# Nanobody side-chain swaps against a BrnT family toxin

The target is a BrnT family toxin from Phenylobacterium sp.

Target sequence: MSEQETSYFEWDEGKAELNLRKHGISFDDAAYALLGLALTQESSGYEETRFTSICIAEGRLIVVVWTPRDGAIRIISARAARTNERKQYDQAIGRSASARHIGLAKGRPTIG

Starting nanobody, numbered sequentially along the chain: EVQLVESGGGLVQAGGSLRLSCVASGITIGNHEIAWYRQPPGNERDWVATIIQDVKIYADSVKGRFTVSRDNAKNTLYLQMNSLEPEDTATYYCWDGNTAIWGQGTLVTVSS

Modelled complex:
């Protein structure tokens, strides 16, 4: 359990359960992934703004759909990254990996 | 062309305060995920704080002492650092999560 992480993240527990069954990705792991280096873009223009983040969970690339709500991050879905999304992430963030000067972010909160 | 330029670093005594600035060009920071990271001497970059829209999240080590904010008219992100400790000594970087661009960094040294 992480008191600090729950204050930043929220989700529907039913959707979290369905997402875990369908995609094998818990919303706890998705929340942790969102705090690392992420490639984030605003999604379609609905009334409620949505963001799509390509990020790393447990050593693999995932895509998390989320929306800002009342000072918190509401997680809507999380799935494995597709080939083009993986390539996009590697090109954008992995560009510096060959230089090995700037590593991945450290200090991600523990989500218990 | 996207650029992030950090400034405001320097030498400060423990218990003191400092305000860092990150001036952006080529993007409108109000709709991007922008974060502060820091790299202590000889270590990897650690996440410090993130702002996207009105959501602000902080690493546990800086909560209650650091505040992130932005001024959209100046296209500038700020990090207000209060109650500084020697462990806060690091080069502080801006990160734009939409373009995967880092700033060049600004050095903060906190002396005993």
């Amino acid at each position: 359990m992480s008191e600090q992480e729950t204050s930043y993240f929220e989700w529907d527990e039913g959707k979290a359960e369905l997402n875990l069954r369908k995609h094998g990705i818990s919303f706890d792991d998705a929340a942790y992934a969102l705090l690392g280096l992420a490639l984030t873009q605003e999604s379609s223009g609905y009334e409620e703004t949505r963001f799509t983040s390509i990020c790393i969970a447990e050593g693999r690339l995932i895509v998390v759909v989320w929306t800002p709500r009342d000072g918190a991050i509401r997680i809507i879905s999380a799935r494995a990254a597709r080939t083009n999304e993986r390539k996009q992430y590697d090109q954008a963030i992995g560009r510096s990996a060959s230089a090995r000067h700037i590593g991945l972010a450290k200090g991600r909160p523990t989500i218990g | 062309e996207v650029q992030l330029v950090e400034s405001g670093g320097g030498l400060v005594q423990a218990g003191g305060s400092l305000r860092l600035s990150c001036v952006a060009s080529g993007i409108t920071i109000g709709n991007h995920e922008i974060a502060w990271y820091r790299q202590p001497p000889g270590n990897e970059r650690d996440w410090v704080a993130t702002i996207i829209q009105d959501v602000k999240i902080y690493a546990d080590s800086v909560k209650g002492r650091f505040t992130v904010s932005r001024d959209n008219a100046k296209n500038t992100l700020y990090l207000q650092m209060n109650s500084l400790e020697p462990e806060d000594t690091a080069t502080y970087y801006c990160w734009d999560g939409n373009t995967a661009i880092w700033g060049q960094g600004t050095l903060v040294t906190v002396s005993s």

All structures and outcomes here are computed rather than measured, so every statement about binding is a prediction from a modelled interface.

## Variant 1: Ile57Tyr and Asn98Asp

Carrying Ile57Tyr and Asn98Asp, the binder is probably far weaker than the baseline, which is the starting nanobody. Ile57, in CDR2, packs against the target's Tyr8 and Leu35, while Asn98, in CDR3, only grazes the target strand from Leu39 to Gln41. The variant finds no reliable pose, so either the added bulk or the new charge could be responsible.

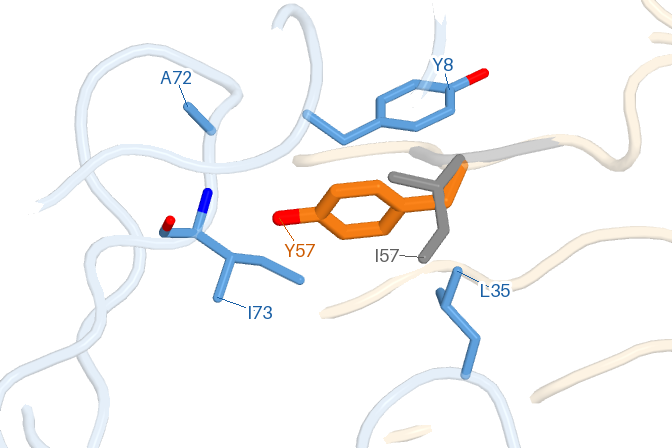
Ile57Tyr overlaid on the earlier pose, with the old side chain gray, the new one orange, and target Tyr8, Leu35, Ala72 and Ile73 blue. The close-ups each come from a single predicted structure, whose polar contacts are dashed; the text follows the consensus of the predictions, so the two can differ.

## Variant 2: Glu33Ile and Ile57Asn

Glu33Ile with Ile57Asn in the binder: likely a poorer binder than the baseline. In CDR1, Glu33 hydrogen-bonds to the target's Thr40. Isoleucine packs there and against Trp66 but cannot make that bond. Polar Asn57 keeps target Leu35 but loses Tyr8, and the pose shifts, breaking binder Tyr58's backbone hydrogen bond to Tyr8.

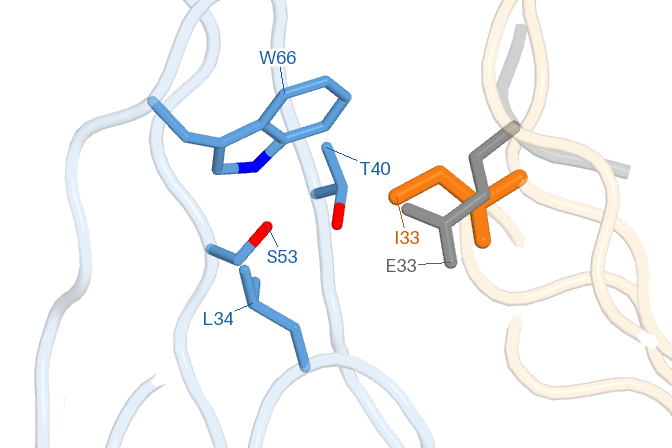
Glu33Ile beside target Leu34, Thr40, Ser53 and Trp66.

## Variant 3: Gln53Lys and Ile57Leu

The Gln53Lys, Ile57Leu variant is predicted to bind far less avidly than the baseline. Gln53, in CDR2, rests on the target's Phe51 and Pro68, a nonpolar surface that may suit lysine poorly, and leucine moves the branch point at 57. With no trustworthy pose, the two effects cannot be separated.

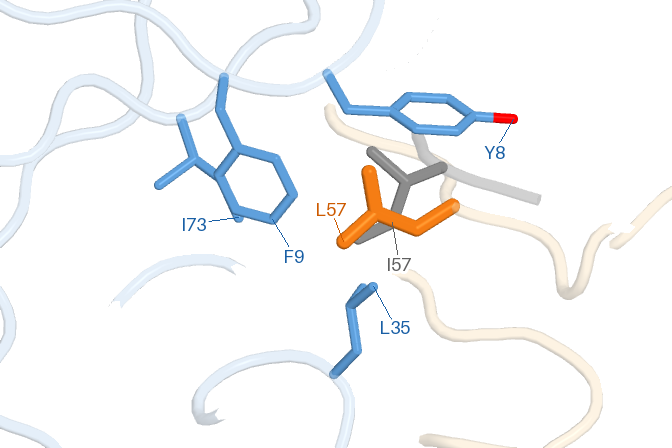
Ile57Leu near target Tyr8, Phe9, Leu35 and Ile73.

## Variant 4: Asn98Pro and Ala100Gly

Taken together, Asn98Pro and Ala100Gly are expected to leave binding much looser than the baseline's. No dependable pose emerges. Glycine removes the methyl group that touches the target's Ala92, and proline constrains the CDR3 backbone right beside Gly97, which hydrogen-bonds to target Thr40. Either could unsettle the loop.

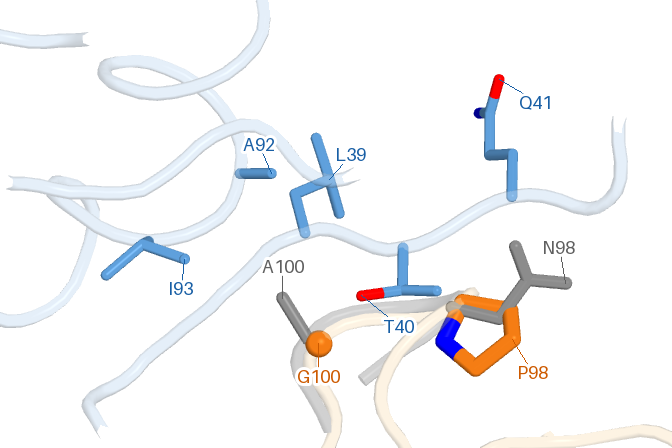
Asn98Pro and Ala100Gly overlaid on the earlier pose, near target Leu39, Thr40, Gln41, Ala92 and Ile93.

## Variant 5: Lys56Thr and Asn98Arg

With Lys56Thr and Asn98Arg, the predicted grip on the target loosens sharply. Lys56, in CDR2, merely brushes the target's Tyr8, and Asn98 is just as lightly engaged, yet the variant has no convincing pose. The old contacts do not explain a loss this large.

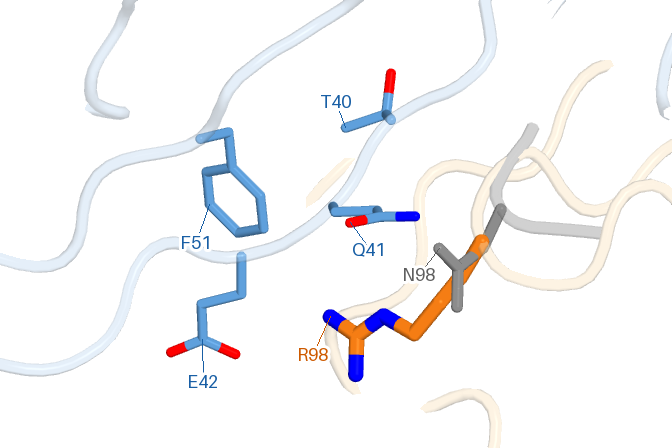
Asn98Arg near target Thr40, Gln41, Glu42 and Phe51.

## Variant 6: Ile57Val and Tyr58Arg

Carrying Ile57Val and Tyr58Arg, the binder is probably weaker than the baseline. The shorter valine holds the target's Leu35 but no longer reaches Tyr8. Arg58 makes no lasting contact, so the backbone bond to Tyr8 goes too. As in variant 2, the pose shifts and CDR2 gives up target Phe51 and Pro68 contacts while gaining one with Ile73.

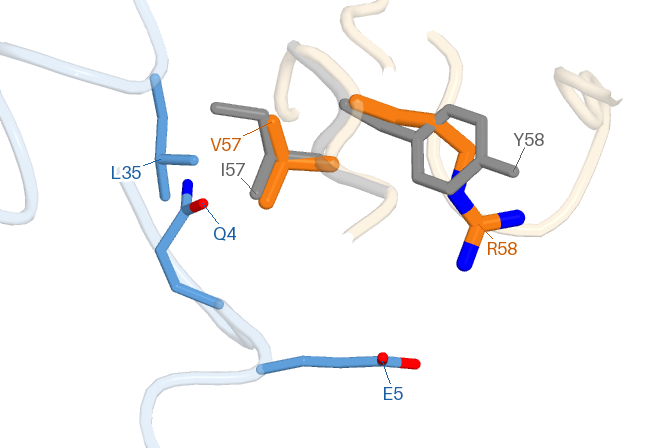
Ile57Val and Tyr58Arg near target Gln4, Glu5 and Leu35, with the old binder overlaid on the new pose.

## Variant 7: Trp95Tyr and Asn98Phe

Trp95Tyr with Asn98Phe in the binder: likely a better binder than the baseline. In CDR3, Tyr95 preserves tryptophan's packing on the target's Leu37 and Ile93 and adds a hydrogen bond to the Ala38 backbone. Phe98 lays a ring against target Thr40, Glu42 and Phe51, where asparagine hardly engaged. Framework Asp60 also gains hydrogen bonds to target Ser2 and Glu5. Either swap could supply the gain, and both enter the baseline.

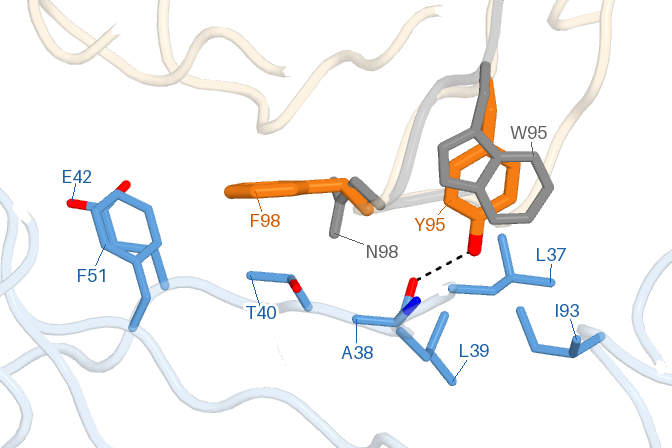
Trp95Tyr and Asn98Phe among target Leu37, Ala38, Thr40, Glu42, Phe51 and Ile93.

## Variant 8: Ile57Thr and Ala100Leu

The Ile57Thr, Ala100Leu variant is expected to bind much less avidly than the new baseline. Threonine puts a hydroxyl where isoleucine meets the target's Tyr8 and Leu35, and leucine adds bulk beside target Ala92. The model settles on no reliable pose, leaving the cause open.

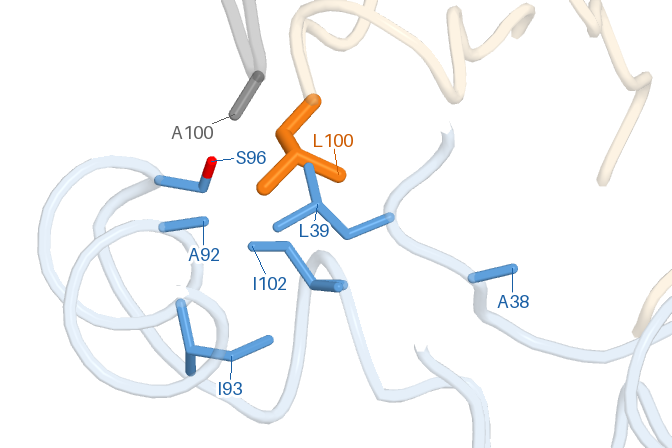
Ala100Leu near target Leu39, Ala92, Ile93 and Ile102.

## Variant 9: Ile52Met

Taken alone, Ile52Met is predicted to bind the target more tightly than the baseline. In CDR2, Ile52 packs on the target's Phe51 and Trp66. Methionine keeps Trp66 and trades Phe51 for Leu34 and Ile73, suggesting that a flexible, unbranched chain fits this hydrophobic patch better. Binder Ile57 also gains target Phe9. The gain comes despite losing hydrogen bonds from binder Tyr58 and Asp60, and Met52 is kept.

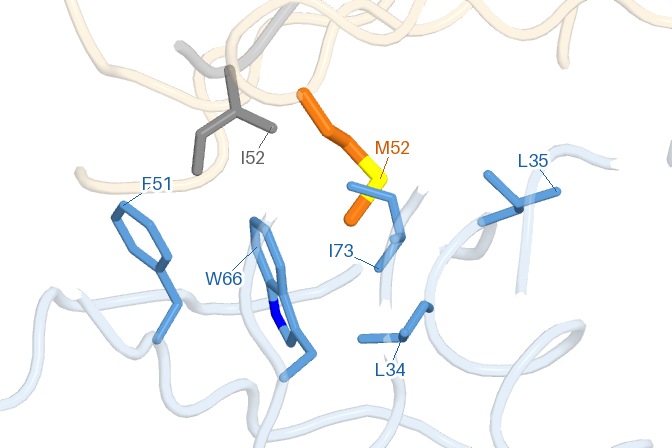
Ile52Met among target Leu34, Leu35, Phe51, Trp66 and Ile73.

## Variant 10: Gln53Arg and Tyr95Phe

With Gln53Arg and Tyr95Phe, the modelled grip loosens greatly against the baseline. Arg53 forms a salt bridge with the target's Glu42 but leaves Trp66, and binder Asn31 loses its own hydrogen bond to Glu42. Phe95 still packs on target Leu37 but lacks the hydroxyl to bond with Ala38. The pose shifts, and the salt bridge apparently cannot offset the losses.

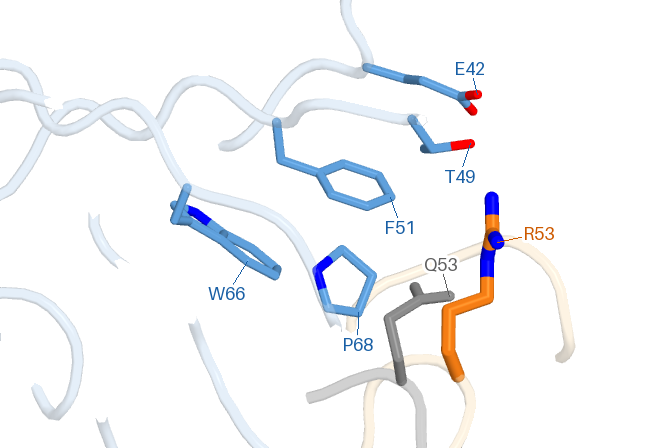
Gln53Arg near target Glu42, Phe51, Trp66 and Pro68.

## Variant 11: Met52Phe and Tyr95Val

Carrying Met52Phe and Tyr95Val, the binder is probably far weaker than the baseline, and it has no credible pose. A rigid ring may not fit where methionine lies among the target's Leu34, Trp66 and Ile73. Valine, meanwhile, cannot reproduce tyrosine's side-chain bond to target Ala38.

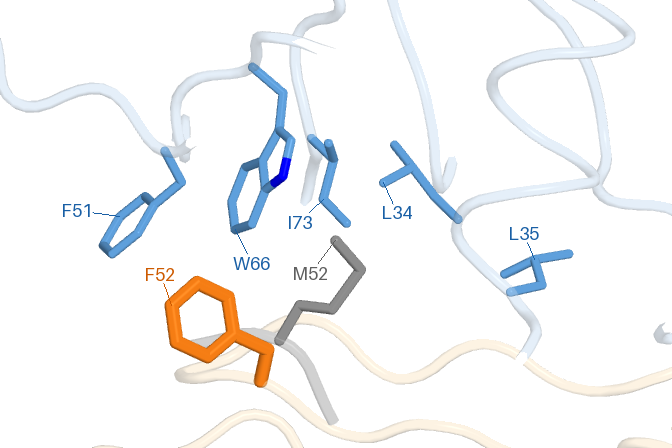
Met52Phe near target Leu34, Leu35, Phe51, Trp66 and Ile73.

## Variant 12: Tyr95Arg

Tyr95Arg in the binder: likely on par with the baseline. Like tyrosine, arginine packs on the target's Leu37 and hydrogen-bonds to the Ala38 backbone. This suggests that a long side chain with a donor at its tip does the job, aromatic or not. Tyr95 stays.

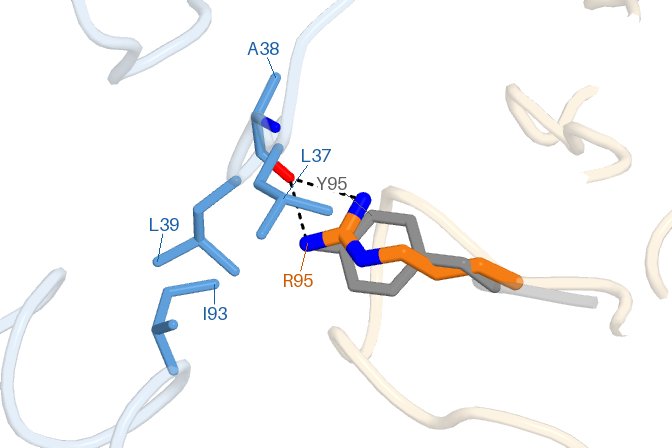
Tyr95Arg beside target Leu37, Ala38, Leu39 and Ile93.

## Variant 13: Tyr58Val and Phe98Leu

The Tyr58Val, Phe98Leu variant is expected to bind far less avidly than the baseline. Tyr58 now only skims the target's Tyr8 and Pro109, and valine makes no steady contact. The clearer change is at 98, where phenylalanine covers target Thr40, Gln41 and Phe51 but leucine reaches only Thr40.

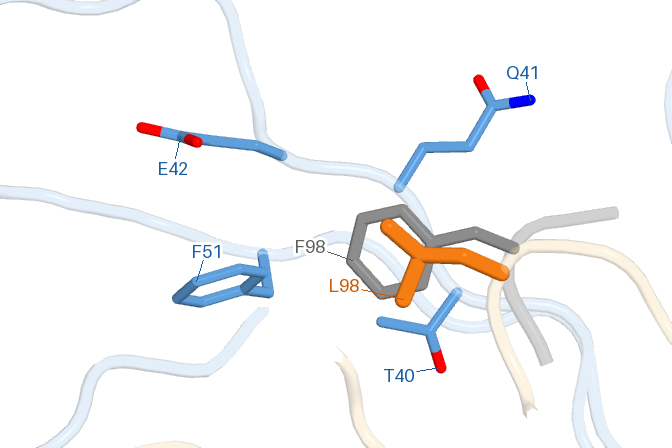
Phe98Leu beside target Thr40, Gln41, Glu42 and Phe51.

## Variant 14: Val55Leu and Tyr95Leu

Taken as a pair, Val55Leu and Tyr95Leu may well make the modelled binding much looser than the baseline's. Val55, in CDR2, sits against the target's Gly71, Ala72 and Ile73, where a longer chain might crowd. Leu95 has no side-chain donor for target Ala38. Without a reliable pose, both explanations remain guesses.

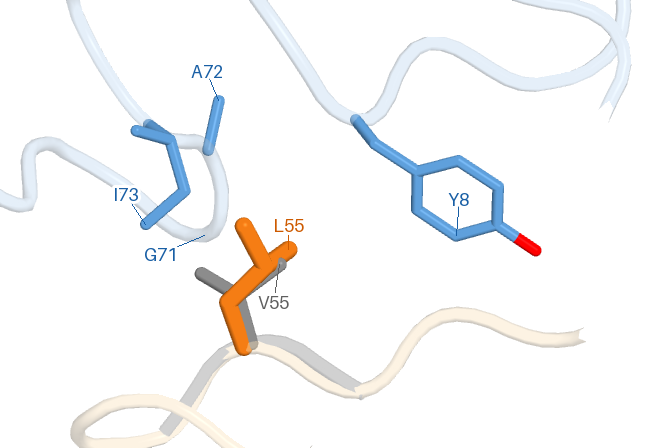
Val55Leu overlaid on the earlier pose, near target Tyr8, Gly71, Ala72 and Ile73.

## Variant 15: Ala59Val and Phe98Ile

With Ala59Val and Phe98Ile, the predicted grip slackens markedly. Val59, in CDR2, loses alanine's contact with the target's Gly107, and binder Asn31 loses its bond to target Glu42. Ile98, like leucine earlier, holds only Thr40. The repeat suggests that spanning to target Gln41 and Phe51 takes a broad ring, though neither variant isolates this.

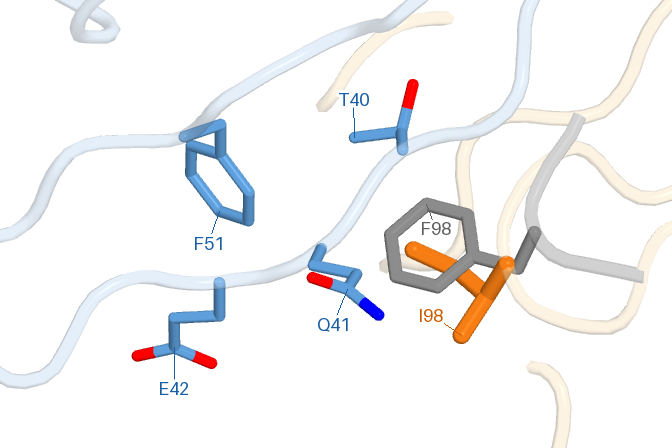
Phe98Ile beside target Thr40, Gln41, Glu42 and Phe51.

## Variant 16: Gln53Met and Ile57Thr

Carrying Gln53Met and Ile57Thr, the binder is probably much weaker than the baseline. Met53 keeps the target's Pro68 but leaves Phe51 and Trp66, while Thr57 keeps Tyr8 and Leu35 but loses Phe9. Framework Tyr37 and Trp47 gain hydrogen bonds to the target backbone, which seem not to repay the lost aromatic packing.

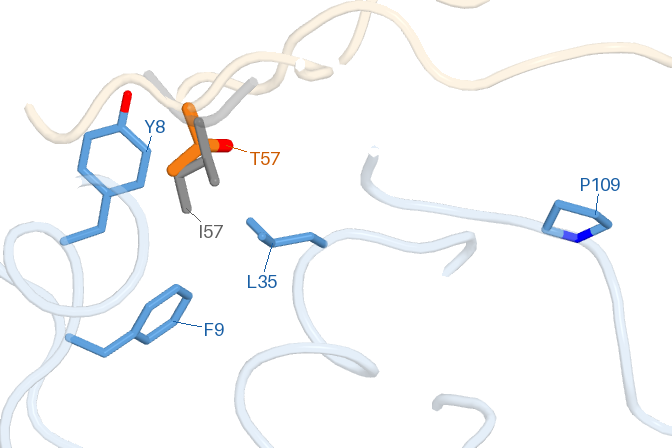
Ile57Thr near target Tyr8, Phe9, Leu35 and Pro109.

## Variant 17: Glu33His and Tyr95Met

Glu33His with Tyr95Met in the binder: likely a far poorer binder than the baseline. His33 makes only glancing contacts and drops the hydrogen bond to the target's Thr40. Met95 retains target Leu37 but not the Ala38 bond. With these anchors gone, the pose shifts, and binder Phe98 and Trp102 slip off target Phe51 and Leu37, respectively.

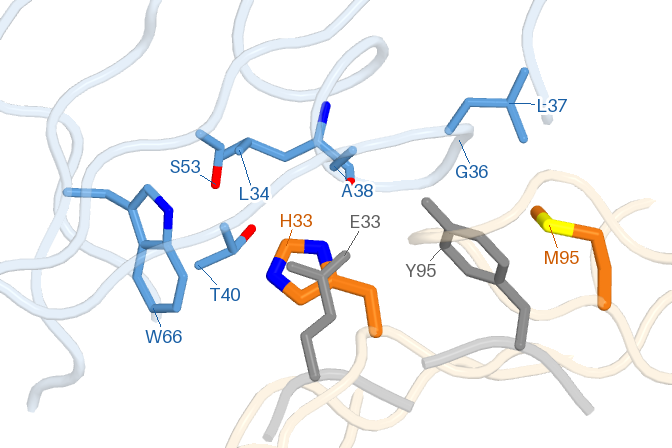
Glu33His and Tyr95Met near target Leu34, Leu37, Ala38, Thr40 and Trp66.

## Variant 18: Gln53Ile and Gly97Ala

The Gln53Ile, Gly97Ala variant is predicted to bind more avidly than the baseline. Ile53 covers the same target residues as glutamine, namely Phe51, Trp66 and Pro68, and Ala97 keeps the backbone bond to target Thr40. Binder Asn31 loses its bond to target Glu42, so the contacts alone do not explain the gain. Isoleucine may match the nonpolar surface better, or alanine may steady CDR3. Both swaps are kept.

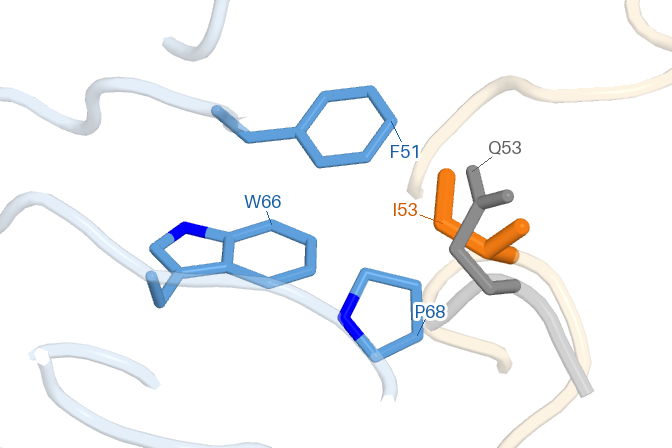
Gln53Ile against target Phe51, Trp66 and Pro68.

## Variant 19: Ala59Leu and Ala100Met

Taken together, Ala59Leu and Ala100Met may well leave the computed binding as tight as the baseline's. Met100 extends beyond the target's Ala92 to Leu37, Leu39, Tyr89 and Ile93. Leu59 leaves target Gly107 and only brushes the C-terminal tail, although binder Tyr58 and Asp60 gain backbone bonds there. Binder Tyr37 loses target Ile102. Gains and losses may cancel, and neither swap is kept.

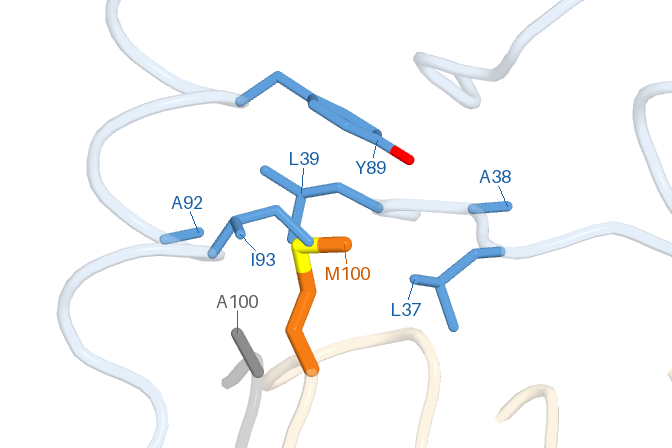
Ala100Met among target Leu37, Leu39, Tyr89, Ala92 and Ile93.

## What the target wants from a binder

The best design is variant 18, carrying Ile52Met, Gln53Ile, Trp95Tyr, Gly97Ala and Asn98Phe. It has a confidently modelled interface and is predicted to bind far better than the start.

Final sequence: EVQLVESGGGLVQAGGSLRLSCVASGITIGNHEIAWYRQPPGNERDWVATIMIDVKIYADSVKGRFTVSRDNAKNTLYLQMNSLEPEDTATYYCYDAFTAIWGQGTLVTVSS

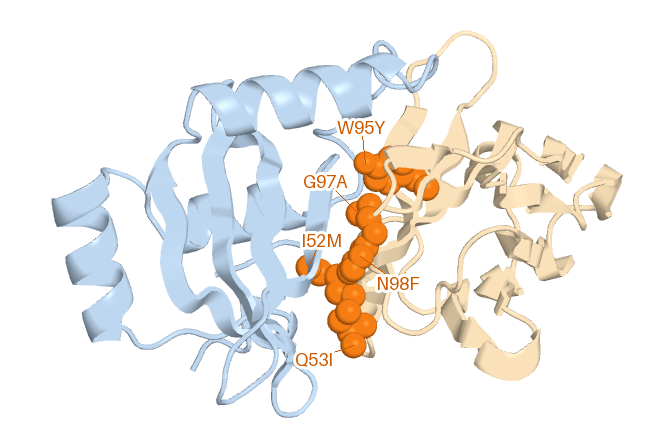
The final complex, with the target pale blue, the binder pale orange and side chains that differ from the start as orange spheres.

The predictions favor a hydrophobic CDR2: flexible Met52 against the target's Leu34, Trp66 and Ile73, branched Ile53 on Phe51, Trp66 and Pro68, compact Val55 on Gly71 to Ile73, and Ile57 on Tyr8, Phe9 and Leu35. Only Met52's benefit is shown in isolation. Framework Tyr37, Trp47 and Trp102 add aromatic packing around target Leu35 and Leu37.

Along the target's Ala38 to Gln41, they favor hydrogen bonds backed by packing. Binder position 95 suits a long donor, tyrosine or arginine, for the Ala38 backbone. Binder Glu33 and the backbone of Ala97 hold target Thr40, and an aromatic ring at 98 bridges to target Phe51.

The predictions disfavor replacing Ile57 or Glu33, placing a positive charge at 53, removing the donor at 95, and putting aliphatic or charged residues at 98. These warnings all come from paired swaps, so each is tentative. Extra contacts alone are no guarantee either, since the variant with bulkier residues at 59 and 100 brings no predicted gain.